Student: The target is the archaeal sulfur reduction protein DsrE: MFKEDLCLRKTLTIILYRGPYASQRVDVGLAIAEKALERGYGVNIFLYMDAVHAPKKGQMPRYFPNVGEKLRALAEKGARIRACSRCAAARGYVEEDAKDGVYPTSQYVDGVAIVNLRELGDWIKLSDKVIVI

The starting nanobody is: QVQLVESGGGMVQPGGSLRLSCAASGFIFRVHAMSWVRRAPGKGPEWVSTITVGGSYKSYADSVKGRFTISRDNAKNTLYLQMNSLKPEDTALYYCAREDTRAPPKAFDHWGQGTQVTVSS

Co-folded model of the target and the binder:
């Protein structure tokens, strides 16, 4: 399957800026992402501000859905998930200089990349729909 | 500098097996879906297989289902293709290809030089 078939899909970009477990906004955003993927949409998730905590490894909520594992599962289903490098650096997640536009971290679940904020501008410009939660 | 280096190709008789490897460097391997693409002599590129970032989901072209297995080791930055029950039709240059994660999404943004697989008597 070549990417040209994927370029015909409608694309949804979801911007999250609230932290996990501080409100239900992240949970709502991830539920929307999951349903959009099931319906064949291309899905981008951008993590801004405190939302950069969402993909942290080792989360063990007792009474909440596990946000980190949900993000990993969404990436496995094809969601493109990125975190703002300035927000992540400020919170201790950036471990090295960028390699091909991605900042290395050992602290995130697989499938989530830390990138420069300018990539969000491209997503906003080129997506069919953008929502901020 | 993004690099993808394929290896493990060679000559094999029909029915034989080969395991291809792709060593990745210069980028964060574990955030990219990866594919194998092949180009037979005189033909255009043919998609063979894709694996998701964590390795949980795999897909195959109909022509190789049941014979080929894609896998990845994110700790070693390596992609693999186990090819069993090889046929002369599998003769091709096999490329390791990286899925583009940038917007807008594109099919593949990097691939290596390829490794030759030749299946003949």
């Amino acid at each position: 399957m070549f990417k040209e078939d994927l370029c015909l899909r409608k694309t949804l970009t979801i911007i999250l800026y609230r932290g996990p477990y501080a409100s239900q906004r992240v949970d709502v955003g991830l539920a929307i992402a999951e349903k959009a993927l099931e319906r064949g949409y291309g899905v981008n998730i951008f993590l801004y501000m405190d939302a950069v905590h969402a993909p942290k490894k080792g989360q063990m909520p007792r009474y909440f859905p596990n946000v980190g594992e949900k993000l990993r599962a969404l990436a496995e289903k094809g969601a493109r998930i990125r975190a703002c490098s300035r927000c992540a650096a400020a919170r201790g997640y950036v471990e090295e200089d960028a390699k091909d536009g991605v900042y290395p971290t050992s602290q995130y679940v697989d499938g989530v990349a830390i990138v420069n904020l300018r990539e969000l501008g491209d997503w906003i410009k080129l997506s069919d729909k953008v929502i901020v939660i | 500098q993004v690099q993808l280096v394929e290896s493990g190709g060679g000559m094999v008789q029909p029915g034989g097996s080969l395991r291809l490897s792709c060593a990745a460097s210069g980028f964060i391997f574990r955030v990219h879906a990866m594919s194998w693409v092949r180009r037979a002599p005189g033909k255009g590129p043919e998609w063979v297989s894709t694996i998701t970032v964590g390795g949980s989901y795999k897909s195959y072209a109909d022509s190789v289902k049941g014979r080929f297995t894609i896998s990845r080791d994110n700790a070693k930055n390596t992609l693999y293709l186990q090819m069993n029950s090889l046929k002369p039709e599998d003769t091709a240059l096999y490329y390791c290809a990286r899925e583009d994660t940038r917007a807008p999404p594109k099919a593949f943004d990097h691939w290596g030089q390829g490794t030759q697989v030749t299946v003949s008597s």

Tutor: All the structures and binding effects we discuss are computed predictions, not measurements.

Student: Would p.Phe108Ile, numbering sequentially along the chain, make the binder better?

Tutor: Probably not; it looks worse. This CDR3 edit replaces an aromatic ring with a smaller, branched hydrophobic side chain. Neither version has a reliable placement on the target, so contacts cannot explain the drop. The start remains the running best.

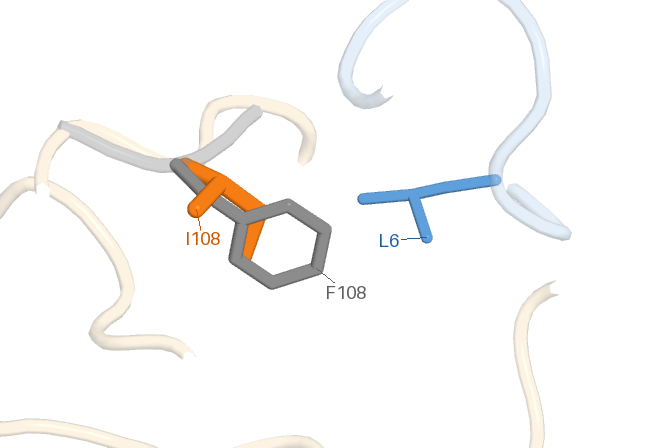
The p.Phe108Ile site, with the old binder laid onto the new pose, shows the old side chain in gray, the new one in orange and target Leu6 in blue. Throughout, dashed lines are the polar contacts of just the one model drawn; some don't hold up in repeat predictions, and the text doesn't count them.

Student: Is the p.Gly54Leu variant better, worse, or the same as the running best?

Tutor: Worse, by prediction. Leucine adds bulk to CDR2 and removes glycine's backbone freedom. Either might matter, but the binding mode is uncertain before and after. Gly54 stays.

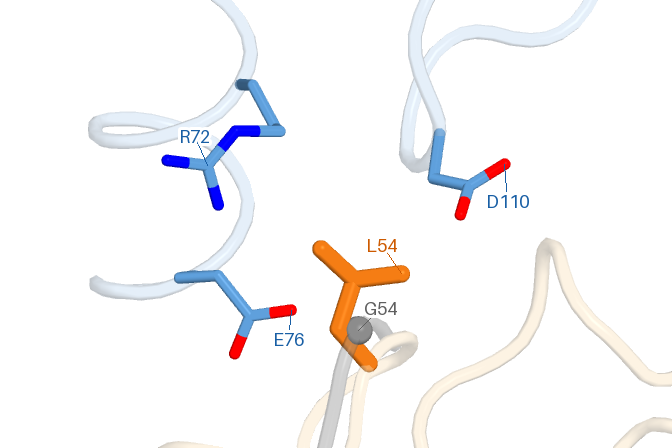
The p.Gly54Leu edit is shown with target Arg72, Glu76 and Asp110.

Student: Is p.Val31Leu likely to strengthen binding?

Tutor: No, it probably weakens it, so valine stays. This CDR1 side chain grows by one carbon and branches farther from the backbone, but neither model is dependable enough to say what it touches.

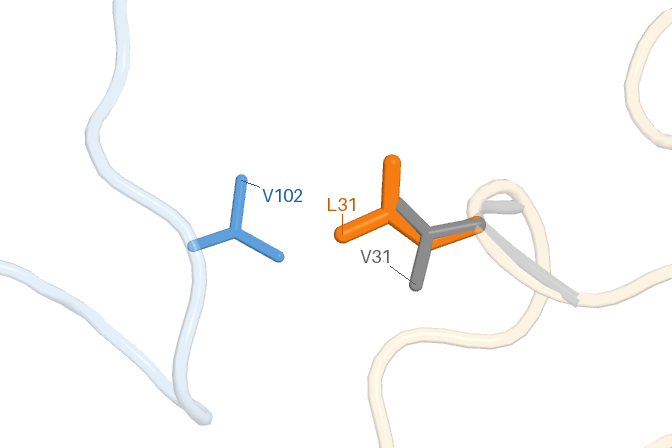
The p.Val31Leu edit appears with target Val102, the old binder overlaid on the new pose.

Student: Is p.Val31Phe likely to be harmful to binding?

Tutor: Yes, likely harmful, and it is dropped. Two larger hydrophobic residues now rank below valine here. CDR1 may prefer a compact side chain, though with the docking still unsettled that is only an inference.

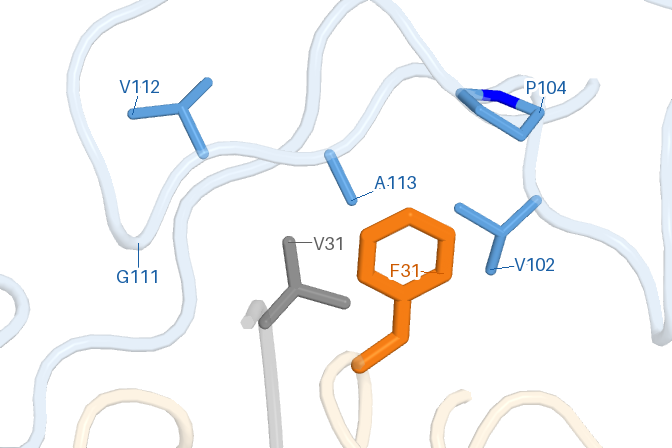
The p.Val31Phe edit is drawn with target Val102, Pro104, Gly111, Val112 and Ala113.

Student: What is the expected effect of p.Tyr57Ser on binding?

Tutor: It is expected to have little or no effect. CDR2 loses an aromatic ring while retaining a hydroxyl, and neither version finds a convincing position on the target. The running best keeps Tyr57.

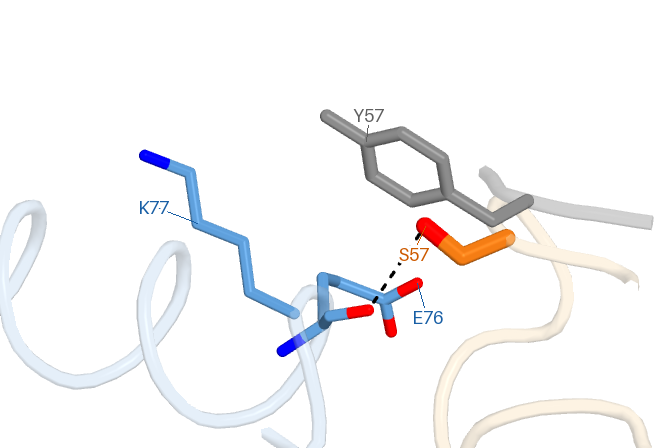
The p.Tyr57Ser edit is shown with target Glu76 and Lys77.

Student: Up, down, or flat: binding after p.Glu99Ile?

Tutor: Flat, in the prediction. Exchanging a negative charge in CDR3 for a hydrophobic group leaves the placement unresolved, with no trustworthy contacts to compare. Glu99 stays.

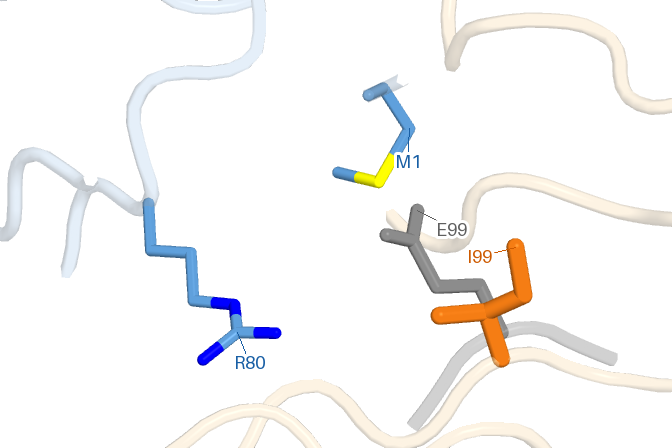
The p.Glu99Ile edit appears with target Met1 and Arg80.

Student: Would p.Asp100Glu make the binder better?

Tutor: Probably not; it looks worse. This CDR3 residue keeps its charge but carries it one carbon farther out. Reach may matter, although both complexes are too uncertain to show why. The binder keeps its Asp100.

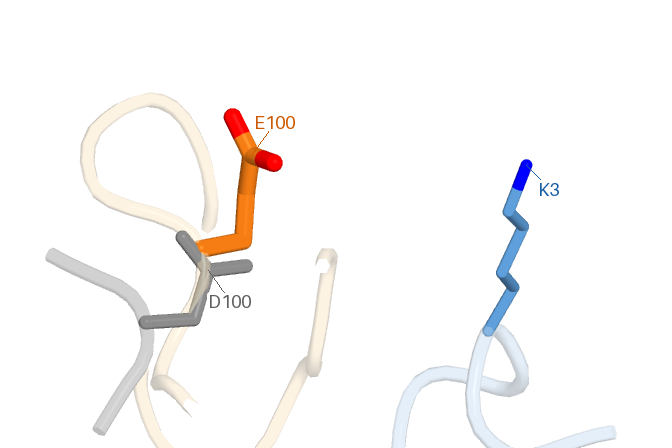
The binder's p.Asp100Glu edit is drawn with target Lys3.

Student: How does p.Val53Gln compare with the running best: better, worse, or the same?

Tutor: It is predicted to be worse. A small hydrophobic residue in CDR2 becomes longer and polar. Neither version docks reliably, so the cause is open, and the start is still the running best.

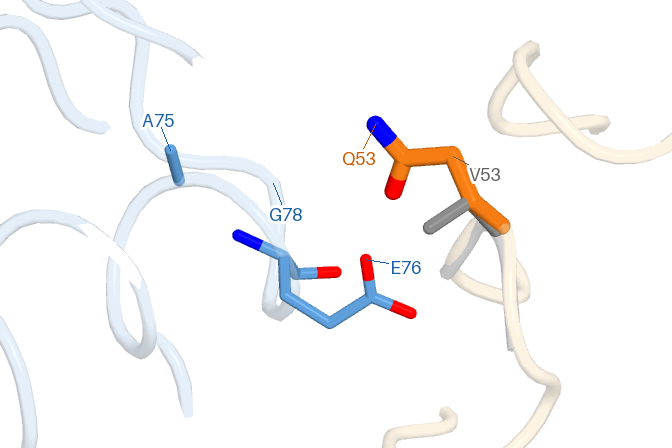
The p.Val53Gln edit is shown with target Ala75, Glu76 and Gly78, the old binder overlaid on the new pose.

Student: Is p.Ser56Lys likely to strengthen binding?

Tutor: Yes, likely, and by a large margin. With serine at this CDR2 position the binder has no dependable placement; with lysine it has one, in which Lys56 just grazes target Glu76. A long, positive side chain may suit that acidic neighbor, but so light a contact hardly explains the size of the gain. This variant becomes the running best.

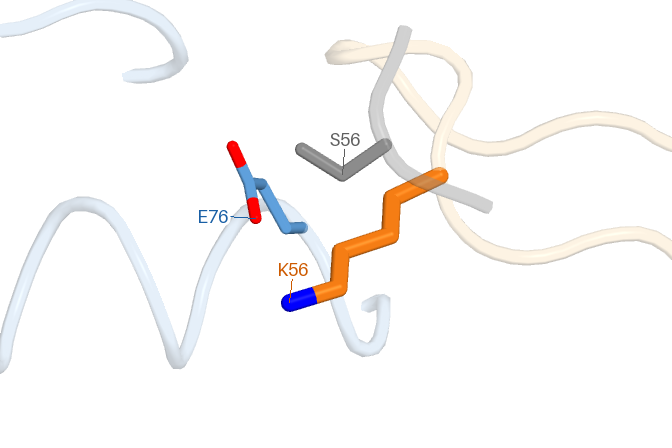
The p.Ser56Lys edit appears with target Glu76.

Student: Is p.Thr52Ser likely to be harmful to binding?

Tutor: Yes, likely very harmful. In the running best, Thr52 of CDR2 hydrogen-bonds to the backbone of target Glu76 and rests against that residue. With serine, the whole placement becomes uncertain again. Serine keeps the hydroxyl but lacks the methyl group, which may supply packing and hold the hydroxyl in position. Thr52 stays.

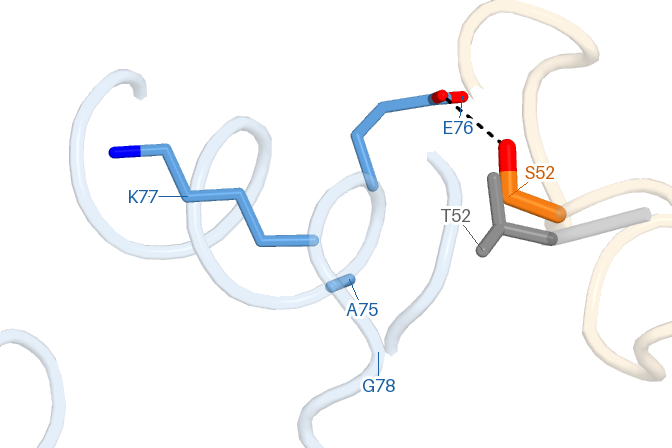
The p.Thr52Ser edit is drawn with target Ala75, Glu76, Lys77 and Gly78.

Student: What effect on binding should I expect from p.Arg98Asn?

Tutor: It is expected to enhance binding greatly. Arg98 in CDR3 forms a salt bridge with the target's Asp100, whereas asparagine makes no consistent contact, and the binder shifts. Binder Phe27 now lies against target Asp100, and binder Val37 and Pro45 meet target Leu6. In exchange, Val37 leaves target Phe2, binder Arg30 loses its hydrogen bond to the backbone of target Thr105, and binder Glu99 loses its salt bridge to target Arg80.

Removing the long arginine may allow a better overall fit, worth more than the lost bridges. The running best now carries Lys56 and Asn98.

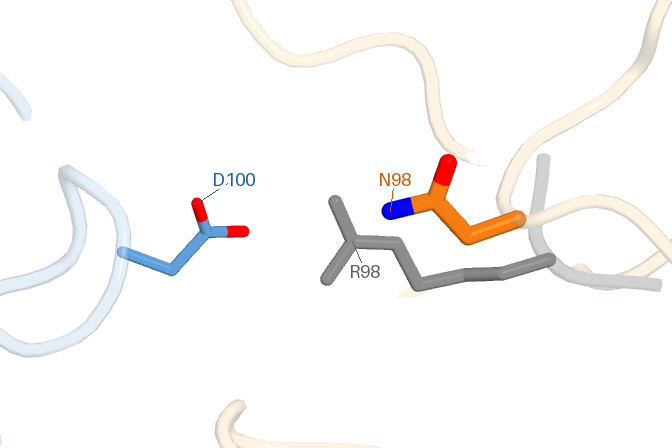
The p.Arg98Asn edit is shown with the target's Asp100.

Student: Does binding go up, down, or stay flat after p.Thr101Ser?

Tutor: Far down, as modelled. Thr101 in CDR3 sits against target Leu6, which serine only brushes. Binder Pro104 also trades its contact with target Leu126 for one with target Leu8. Threonine's methyl probably gives Leu6 a nonpolar surface that serine cannot match. The edit is not kept.

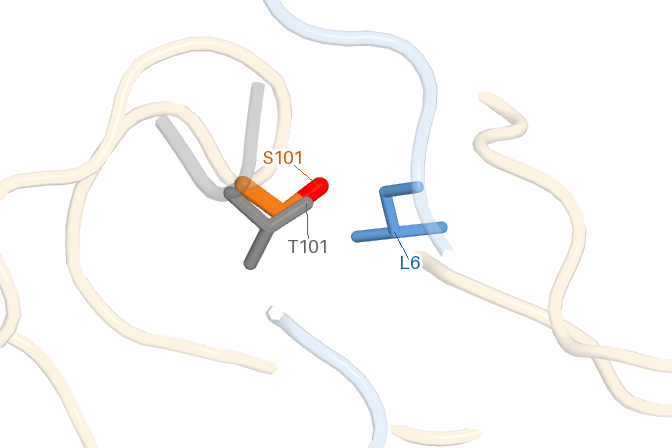
The p.Thr101Ser edit appears with target Leu6.

Student: Would p.Lys56His make the binder better?

Tutor: Probably not; it looks far worse. In the current pose, binder Lys56 lies against target Glu76 and hydrogen-bonds to it through its own backbone. Histidine keeps both interactions and adds a hydrogen bond, so the contacts do not explain the loss. Charge might, since histidine is mostly neutral and uncharged serine also ranks far below lysine. Lys56 stays.

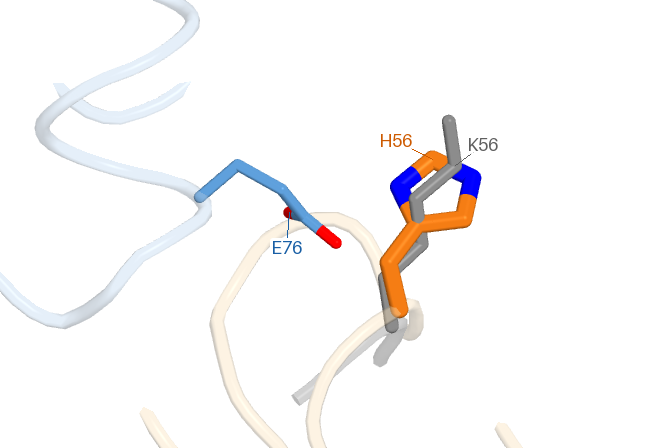
The p.Lys56His edit is drawn with target Glu76.

Student: Is p.Thr101Phe better, worse, or the same as the running best?

Tutor: Far worse, by prediction. Phenylalanine contacts target Leu6, as threonine does, and binder Glu99 regains its bridge to target Arg80. However, target Arg9 loses both its salt bridge with binder Asp100 and its backbone-to-backbone hydrogen bond with binder Arg102. The ring may displace its CDR3 neighbors. Threonine stays, apparently large enough to reach Leu6 yet small enough to leave the loop undisturbed.

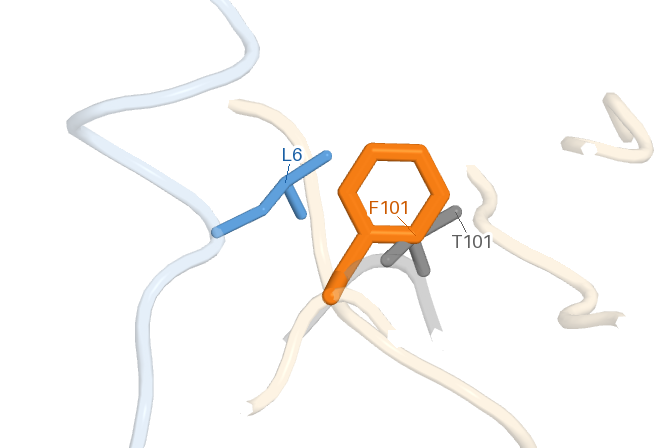
The p.Thr101Phe edit is shown with target Leu6.

Student: Is p.Phe108Asp likely to strengthen binding?

Tutor: Yes, likely by a lot, and it joins the running best. Phe108 in CDR3 only skims target Asp100 and Glu119. Aspartate puts a negative charge near that Glu119, which is ordinarily unfavorable. Elsewhere, binder Glu99 switches its salt bridge from target Arg82 to Arg80, and binder Pro104 loses contact with target Thr11.

The local contacts do not account for the gain. The loop may settle differently, but the Arg80 bridge is no guarantee, since p.Thr101Phe has it too. Nor is removing the ring always helpful, since isoleucine here ranks worse in the starting design.

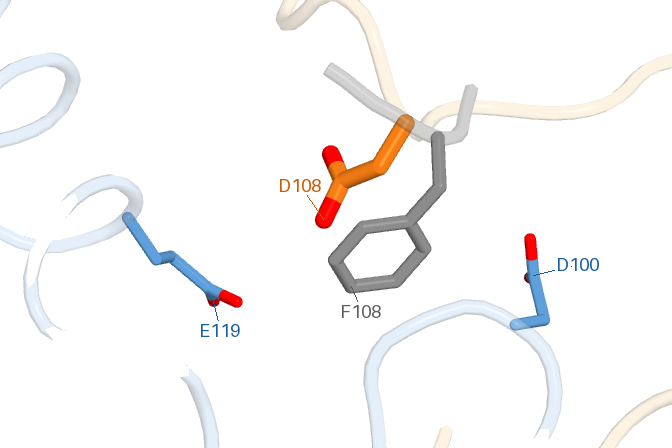
The p.Phe108Asp edit appears with target Asp100 and Glu119.

Student: Which design ranks best overall?

Tutor: The one combining p.Ser56Lys, p.Arg98Asn and p.Phe108Asp. It has a confidently modelled interface and is predicted to bind far better than the start.

Its sequence is: QVQLVESGGGMVQPGGSLRLSCAASGFIFRVHAMSWVRRAPGKGPEWVSTITVGGKYKSYADSVKGRFTISRDNAKNTLYLQMNSLKPEDTALYYCANEDTRAPPKADDHWGQGTQVTVSS

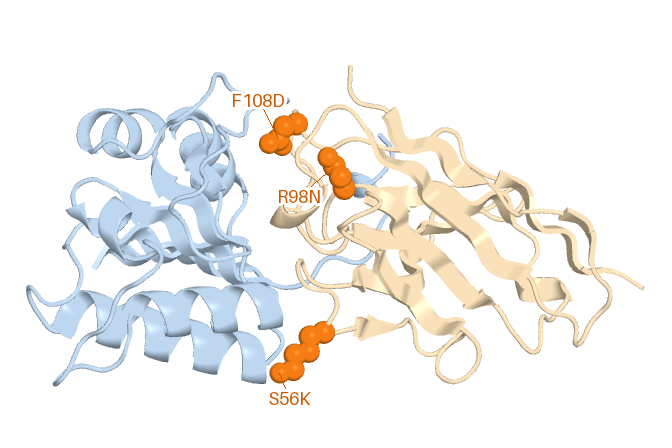
The whole final complex shows the target in pale blue and the binder in pale orange, with side chains that differ from the start as orange spheres.

Student: What does this target want from a binder?

Tutor: In CDR2, the predictions favor threonine at 52 and positive lysine at 56, around target Glu76. Nearby, binder Val53 meets target Ala75 and Gly111, and binder Tyr57 lies along target Glu76 and Lys77.

In CDR3, they favor asparagine over arginine at 98, medium-sized threonine at 101 and aspartate at 108. Acidic side chains pair with the target's arginines, binder Glu99 with Arg80 and binder Asp100 with Arg9, while the backbone of binder Arg102 also holds Arg9.

Hydrophobic side chains supply much of the remaining modelled interface, though most are untested by edits. Binder Phe27 covers target Asp100, binder Ile28 meets target Val102 and Pro104, and binder Val31 touches target Ala113. The framework's Pro45, Tyr95 and Trp111 gather around target Phe2.

The predictions most strongly disfavor serine at binder position 52, serine or histidine at 56, and serine or phenylalanine at 101. With less structural support, they also disfavor larger hydrophobic residues at 31, glutamine at 53, leucine at 54, glutamate at 100 and isoleucine at 108. They appear to reward the fit of the whole interface over any single added hydrogen bond or salt bridge.